# Changes to a minibinder against R-phenyllactate dehydratase activator

The target is R-phenyllactate dehydratase activator from Bacillota.

Target sequence: MKTAGLDLGSVNTKLVILDDEEPLFKKAVPSRFDPVSVGRELLNRAQQEYGPLATVVTGYGRVSFPQNRVVTEITCQAKGCHYFFPEVPYILDLGGQDAKVIKKNAQGKVVSFVMNDKCAAGTGRFLDVIFKGLDLRPEDTDPAAEVEPVPINSMCTVFAESEVITLLAKGTPKRSVVAGLFKSTATRLARFIETQGQPDTLVFTGGGAHYRPLVRLLAEQLTAEVVVPPEPELTAAFGAALIAHGVRPS

Starting binder sequence: PKAQTFIFKREDHVLVEVNAASGVRQYRIIPANQSREAMIEALRRKLEKSGLPEREQRQALQVFIDAI

The two are predicted to dock like this:
Amino acid sequence: MKTAGLDLGSVNTKLVILDDEEPLFKKAVPSRFDPVSVGRELLNRAQQEYGPLATVVTGYGRVSFPQNRVVTEITCQAKGCHYFFPEVPYILDLGGQDAKVIKKNAQGKVVSFVMNDKCAAGTGRFLDVIFKGLDLRPEDTDPAAEVEPVPINSMCTVFAESEVITLLAKGTPKRSVVAGLFKSTATRLARFIETQGQPDTLVFTGGGAHYRPLVRLLAEQLTAEVVVPPEPELTAAFGAALIAHGVRPS
Amino acid sequence: PKAQTFIFKREDHVLVEVNAASGVRQYRIIPANQSREAMIEALRRKLEKSGLPEREQRQALQVFIDAI
Repeated sequence: MKTAGLDLGSVNTKLVILDDEEPLFKKAVPSRFDPVSVGRELLNRAQQEYGPLATVVTGYGRVSFPQNRVVTEITCQAKGCHYFFPEVPYILDLGGQDAKVIKKNAQGKVVSFVMNDKCAAGTGRFLDVIFKGLDLRPEDTDPAAEVEPVPINSMCTVFAESEVITLLAKGTPKRSVVAGLFKSTATRLARFIETQGQPDTLVFTGGGAHYRPLVRLLAEQLTAEVVVPPEPELTAAFGAALIAHGVRPS
Repeated sequence: PKAQTFIFKREDHVLVEVNAASGVRQYRIIPANQSREAMIEALRRKLEKSGLPEREQRQALQVFIDAI
């Protein structure tokens, strides 16, 4: 049975197509100014190539797809993370515009969740903007490097950006600034997660999970083990495609 | 791409990070009062539960053995 999960994010629109549980197609494209049009084009092209697809739509723009089954991103993330790490009840989703902590039960059902957009200094969009401004890509960070972090003390995105600019103007090395950003972000995320409990193991998903030193620093702050699903920016779309097994093809 | 294993030694633990096609997995190994052999066996047991292919499990374990 072929299924589709369409994740209409504010930054990227993602499509995952499964045959049962085997990926046939995976793509992420910029949402630009019209994620609904981007998502509709992706889905229309997929239906032309793969035929009828049982489809679940999720993400920020899901409410603009009235002809499809709509499921919240929280539910889709829990389903996707459960598929890869069924025994881990705590999920951090570090997305483009917010951070979410999701707790799921042994069946993959959401028990509780909280969102925090006030930790924007650690969001995927903020990290991406800073990296672009530094002329760095996430892969330019050496996961084995133990660079001395410069302290980053700001509590919000605006002040963190100013602090980074000041440090660079004083000649602080980019590597030390990046290490400081990851340490500061990890500290904030750990405190956010700890409001929901003390995980022994945490699933770290969303586009922010591509910053591997951040994943390591978060694990250290939590005194926990952290796991990341493959292609963590796609886990909600993957979860939507799994949920779509109970949906009739359009 | 080929799985990569990174070892981070800390005062009270060793963090083992395995970056594979199936995702990233971390393991914390607490060395206090453990022999080298006990630490190796602790990681082996965690890797057996991971779902990683046996080849990737052996490669990760060997990197750990060489680091401690």

Every structure and outcome here is a computed prediction, not a laboratory measurement.

## E17Q

The binder change E17Q makes predicted affinity fall sharply from that of the starting design. Binder E17, on strand 2, lies just within reach of target R212 and R216, and the mutant cannot be placed reliably on the target. Glutamine keeps the size of glutamate but removes its charge, which suggests that attraction to these arginines matters even without close contact.

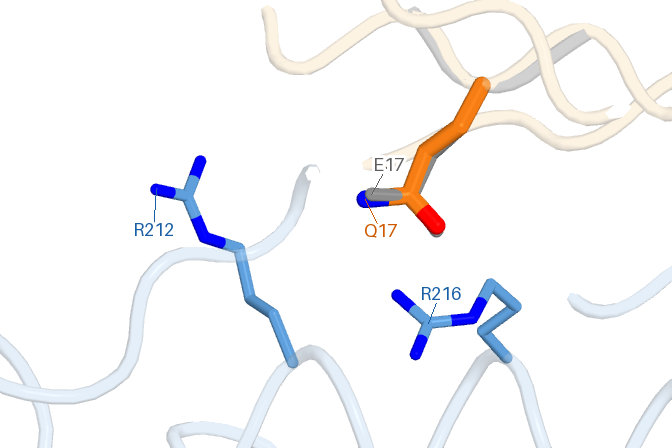
E17Q overlaid on the earlier pose, with the old side chain in gray, the new one in orange and target R212 and R216 in blue. The close-ups each come from a single predicted structure, whose polar contacts are dashed; the text follows the consensus of the predictions, so the two can differ.

## L15K+Q26D

The L15K+Q26D mutant is predicted to bind far more weakly than the starting design. Originally, binder L15 rests against target R216, while Q26 on binder strand 3 pairs backbone to backbone with target V226. The mutant has no dependable pose. Lysine may be repelled by the arginine, and aspartate may be costly to bury beside a valine, but the two effects cannot be separated.

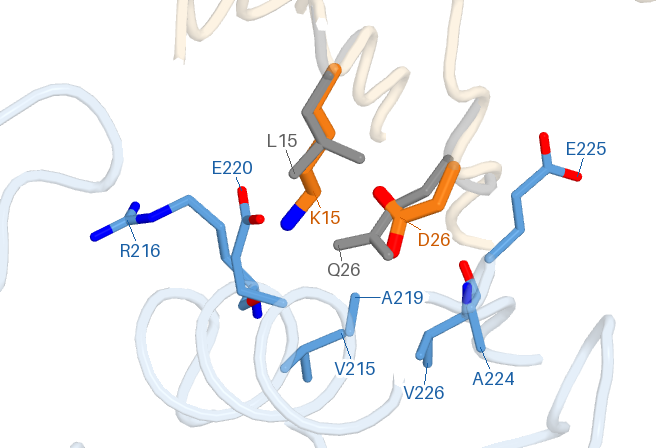
L15K+Q26D overlaid on the earlier pose, near target R216, E220 and V226.

## Y27R+R28F

Y27R+R28F scores far below the starting design. Before the change, binder Y27 only grazes target E225, whereas binder R28 forms a salt bridge with target E220, lies along T223, A224 and E225, and hydrogen-bonds to E225 through its backbone. No reliable complex emerges for the mutant, so the contacts do not show which change is responsible.

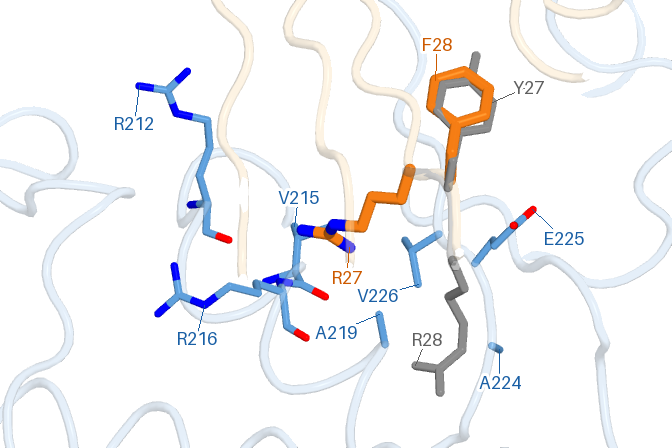
Y27R+R28F superimposed on the earlier pose, with target R216, A224, E225 and V226.

## L15R+Q26W

Combining L15R and Q26W is expected to reduce affinity greatly. Binder R15 keeps the contact with target R216 and adds a salt bridge to E220. Binder W26 meets target E225 and V227 but loses the backbone pairing with V226, and the binder shifts. Binder E17 gains salt bridges to target R212 and R216, while binder R10 loses its bridge to E220. The new charge pairs apparently do not compensate for the disturbed strand pairing and other losses.

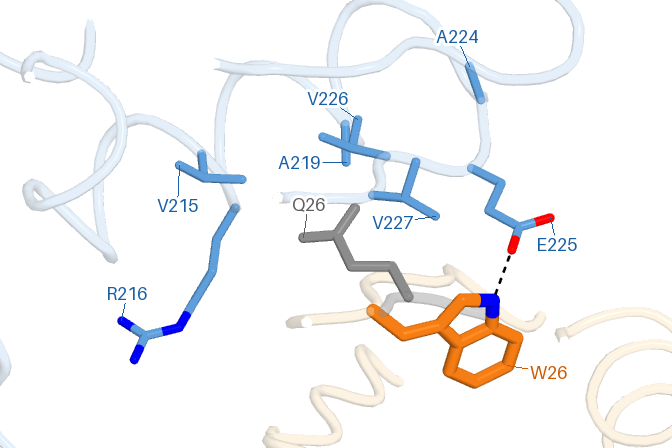
Q26W beside target E225, V226 and V227.

## Q4R+N19H

Predicted affinity is essentially unchanged by Q4R+N19H, and the starting design is retained. Binder Q4 has only a marginal contact with target R212, and R4 has no consistent partner. Binder H19 leans on R212 as N19 does, so this contact seems to accept either polar side chain.

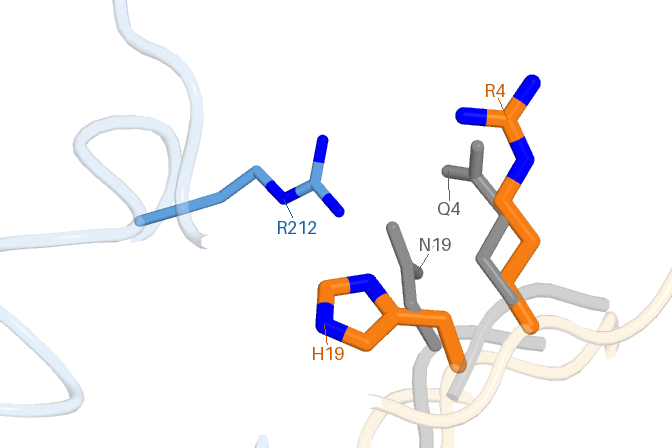
Q4R+N19H with target R212.

## R25F

With R25F alone, predicted affinity falls steeply. Binder R25 lies against target F85 and V227, a hydrophobic pair that might seem to suit phenylalanine, yet the mutant has no well-defined binding position. A rigid ring may fit less well than the long, flexible arginine, or the charge may matter; the contacts do not settle this.

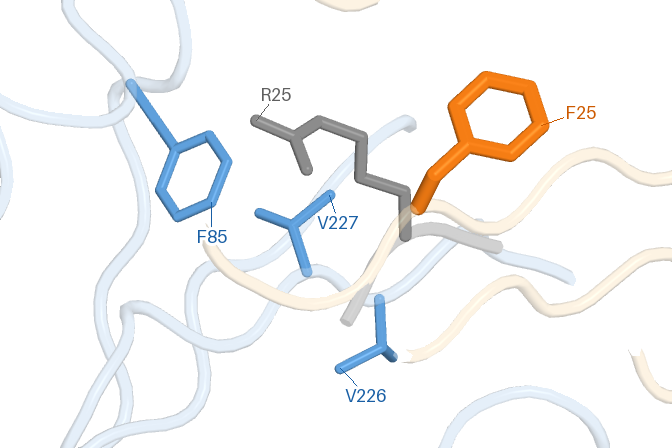
R25F overlaid on the earlier pose, next to target F85, V226 and V227.

## R10H+E17Q

R10H+E17Q is predicted to weaken binding severely. From a binder loop, R10 forms salt bridges with target E146 and E220, although it also lies near the like-charged R216. The shorter, mostly neutral histidine is unlikely to replace those bridges, and the mutant cannot be positioned with confidence. However, E17Q is damaging on its own, so the cost of R10H remains unknown.

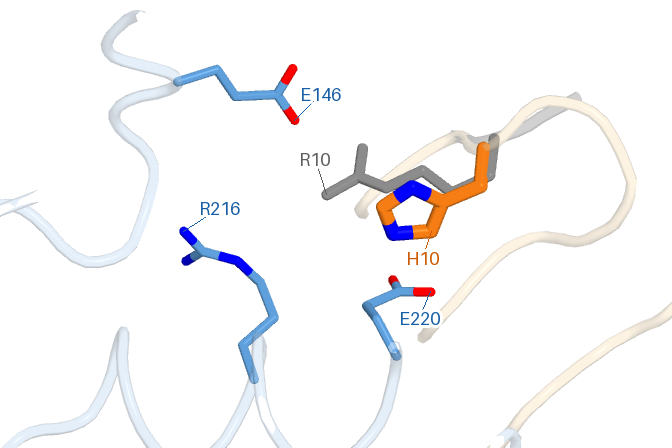
R10H superimposed on the earlier pose, among target E146, R216 and E220.

## L15Q+R28E

The L15Q+R28E mutant scores far below the starting design and yields no trustworthy pose. Glutamine replaces the binder leucine that covers target R216, and glutamate replaces the arginine paired with target E220. Lost hydrophobic contact and repulsion from target E220 and E225 are both plausible causes.

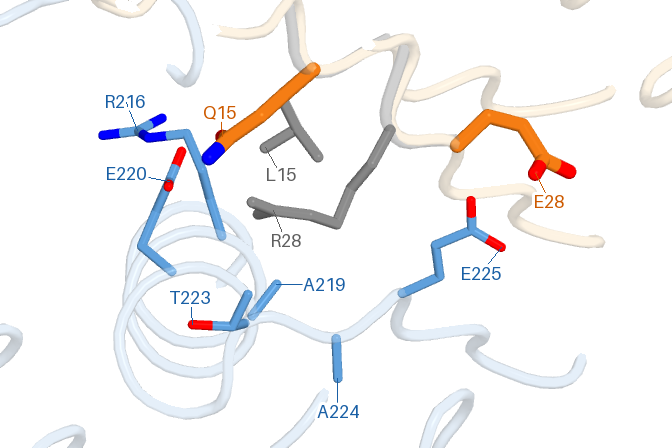
L15Q+R28E overlaid on the earlier pose, with target R216, E220 and E225.

## F6L+S22I

F6L+S22I is predicted to bind much more weakly. F6 on binder strand 1 sits against target P143 and A144, and the binder loop residue S22 brushes target V228 and P230. The mutant's placement is uncertain. Leucine may cover less surface than the ring, or isoleucine may strain the loop, but neither change is tested alone.

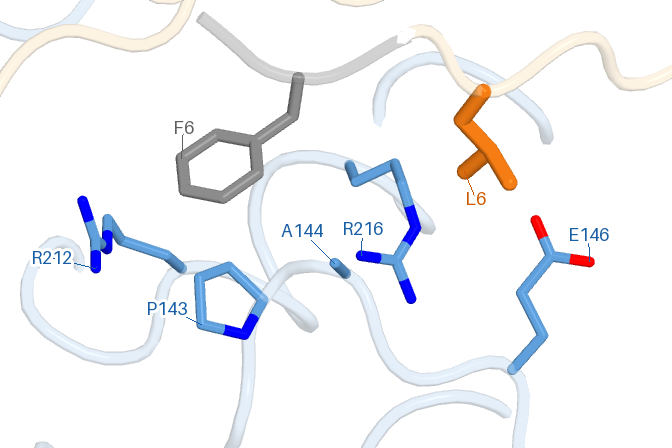
F6L superimposed on the earlier pose, near target P143, A144 and E146.

## V24I+P31K

Predicted affinity rises with V24I+P31K, which replaces the starting design as the best design so far. Binder I24 preserves valine's packing and backbone hydrogen bonding with target V228 and also reaches R212. Binder K31 makes no lasting target contact, and binder R28 loses its contact with target A224. The slightly larger branched side chain at position 24 is the likelier source of the gain, although replacing a proline in strand 3 could help indirectly.

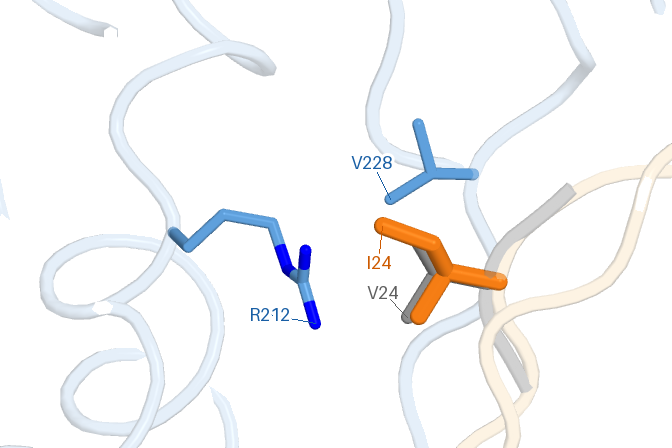
V24I with target R212 and V228.

## I24M+R25E

Adding I24M+R25E to the best design so far is expected to reduce affinity sharply. The changes affect binder I24, which touches target R212 and V228, and binder R25, which touches F85 and V227. No convincing bound arrangement results. Methionine lacks the branching that favors a strand, and glutamate reverses a charge at a position already sensitive to R25F, so either could contribute.

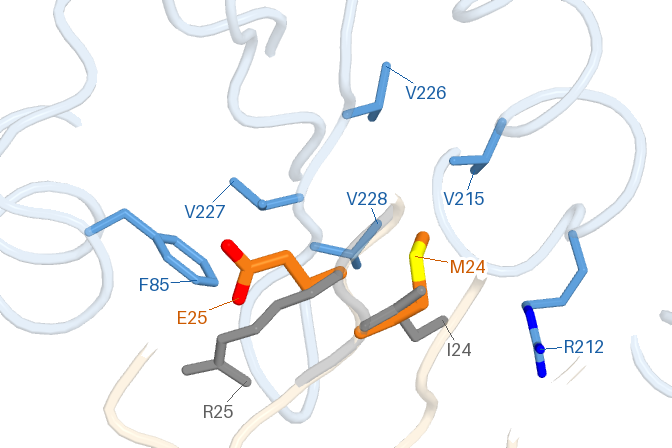
I24M+R25E overlaid on the earlier pose, with target F85, R212, V227 and V228.

## Q26L+Q34L

The Q26L+Q34L mutant is predicted to bind more tightly, and both changes are carried forward alongside V24I+P31K. Binder L26 keeps the backbone pairing with target V226 and extends its side-chain contacts to V215 and R216. Binder position 34, in a loop, has no stable target contact before or after.

Elsewhere, binder E17 gains a salt bridge to target R216, and binder H13 and L15 settle against E220, while binder F6 and F8 lose contact with A144, and F8 with E146. Leucine probably suits this largely nonpolar patch better than glutamine, charged aspartate or bulky tryptophan, though its effect is not isolated.

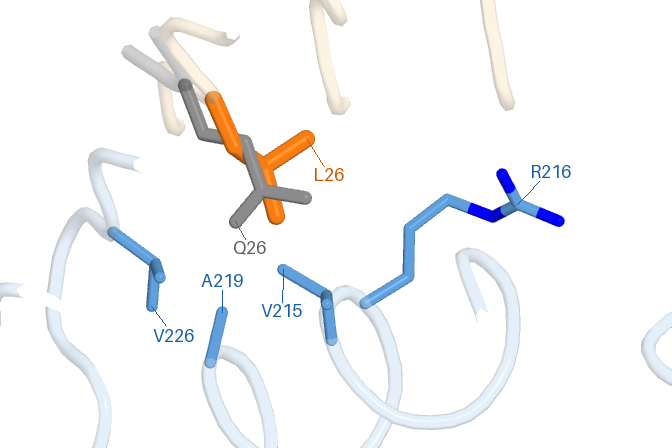
Q26L among target V215, R216, A219 and V226.

## Y27F

Y27F scores about level with the best design so far and is not kept. Either ring at binder position 27 rests on target E225, and the mutant loses packing between binder H13 and target E220. The tyrosine hydroxyl appears to add little in this pose.

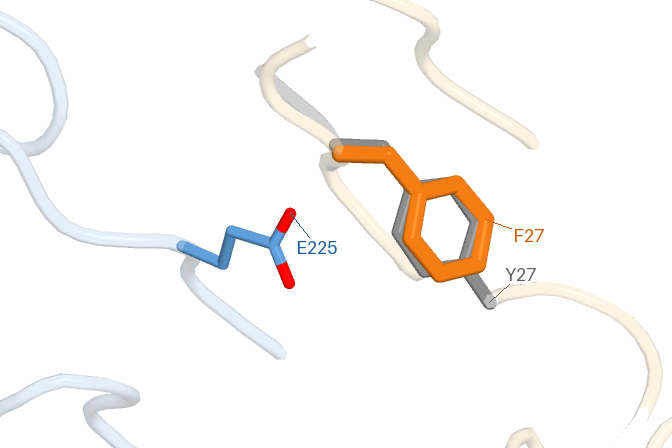
Y27F beside target E225.

## F8L+R25K

Predicted affinity falls substantially with F8L+R25K. Binder L8 retains the contact with target R216 and adds A144, and binder K25 touches target V227 as arginine does. The losses lie elsewhere: binder R10 and H13 no longer pack against target E220, nor binder L15 against R216. These conservative changes may loosen the fit along the target helix, but the contacts do not readily explain so large a drop.

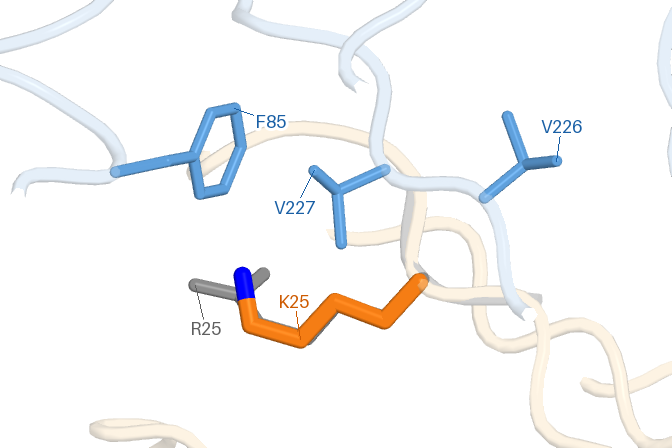
R25K with target F85, V226 and V227.

## R28F

On its own, R28F is predicted to strengthen binding, and the mutant becomes the best design so far. At this stage binder R28 offers only a backbone hydrogen bond to target E225; F28 lies against that residue instead, and the binder shifts. Binder I24 leaves target R212 and V228 for F85 and P230, while binder R25 gains a hydrogen bond to the backbone of target A209.

The benefit may therefore come from repositioning strand 3 as much as from the ring itself. The contrast with Y27R+R28F casts suspicion on Y27R, although that mutant also lacks the changes adopted since.

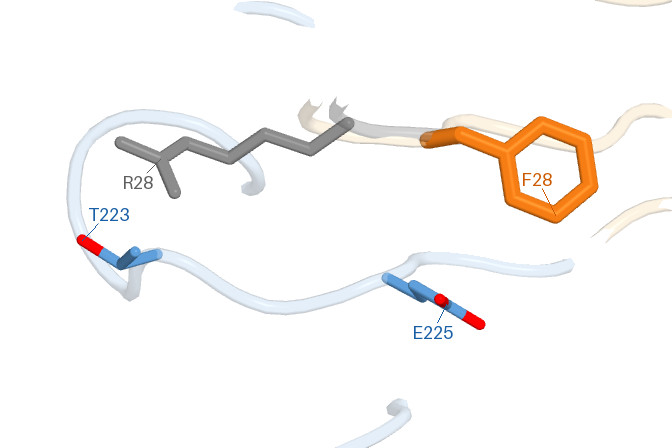
R28F near target T223 and E225.

## N19H+L26H

N19H+L26H leaves predicted affinity about where it is, and neither change is adopted. Binder H19 touches target R212 more fully than N19 does, and binder F6 also gains contact with R212. In the shifted pose, binder position 26 meets target V227 whether it is leucine or histidine. It no longer occupies the patch at target V215, which may explain why a polar ring is tolerated.

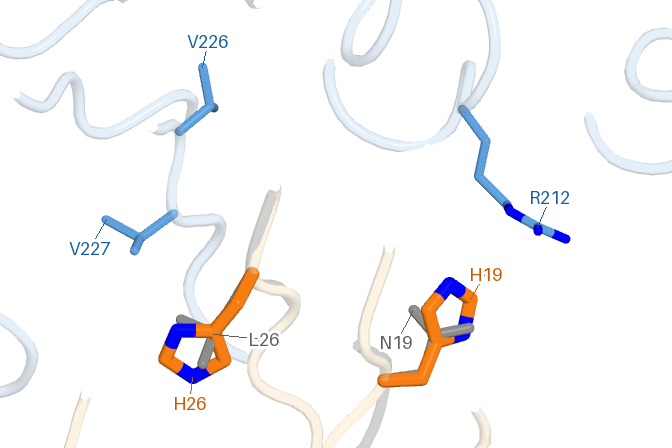
N19H+L26H with target R212, V226 and V227.

## V24I+Q26L+R28F+P31K+Q34L

The best design overall carries V24I+Q26L+R28F+P31K+Q34L. It is predicted to bind far more tightly than the starting design, and its interface is modelled with confidence.

Final binder sequence: PKAQTFIFKREDHVLVEVNAASGIRLYFIIKANLSREAMIEALRRKLEKSGLPEREQRQALQVFIDAI

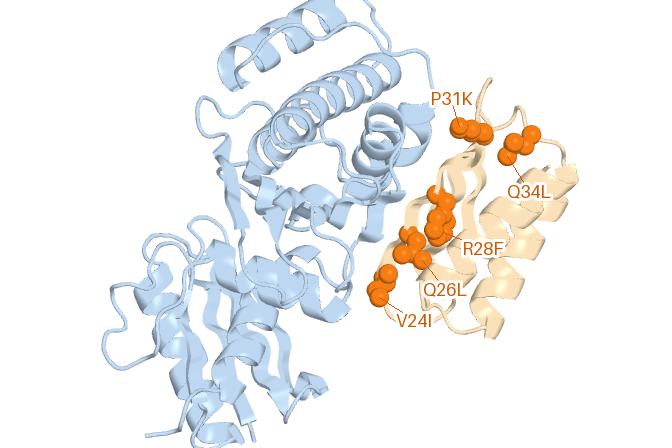
The whole final complex, with the target in pale blue, the binder in pale orange and side chains that differ from the start as orange spheres.

## What the target wants from a binder

The predictions favor a binder strand that pairs with the backbone of target V226 and V228 and covers the neighboring surface with hydrophobic side chains. In the final design, binder R25 and Y27 supply the pairing first made by positions 24 and 26, a shift of one residue. Binder Y27 now covers target V215, R216 and V226, and binder I29 meets A219 and E220. Around these, the favored binder has a branched aliphatic residue at 24 against target F85 and P230, arginine at 25, and an aromatic ring at 28 against target E225. Binder position 26 accepts leucine or histidine once it faces target V227.

The predictions also favor complementary charges along the adjacent target helix. An acid at binder position 17 pairs with target R212 and R216, and an arginine at 10 bridges target E146 and E220. Binder H13 hydrogen-bonds to target E220, and binder F8 and L15 provide nonpolar cover for target R216. Beyond the helix, binder K46 pairs with target E225.

The clearest changes to avoid are neutralizing binder E17 and replacing R25 with phenylalanine, each of which lowers predicted affinity by itself. Other replacements of binder R25, polar or charged residues at 15, and leucine in place of F6 or F8 are also disfavored, though only on the evidence of paired changes. Extra salt bridges do not guarantee a predicted gain, and each side chain is best chosen for the target surface it faces in the current pose.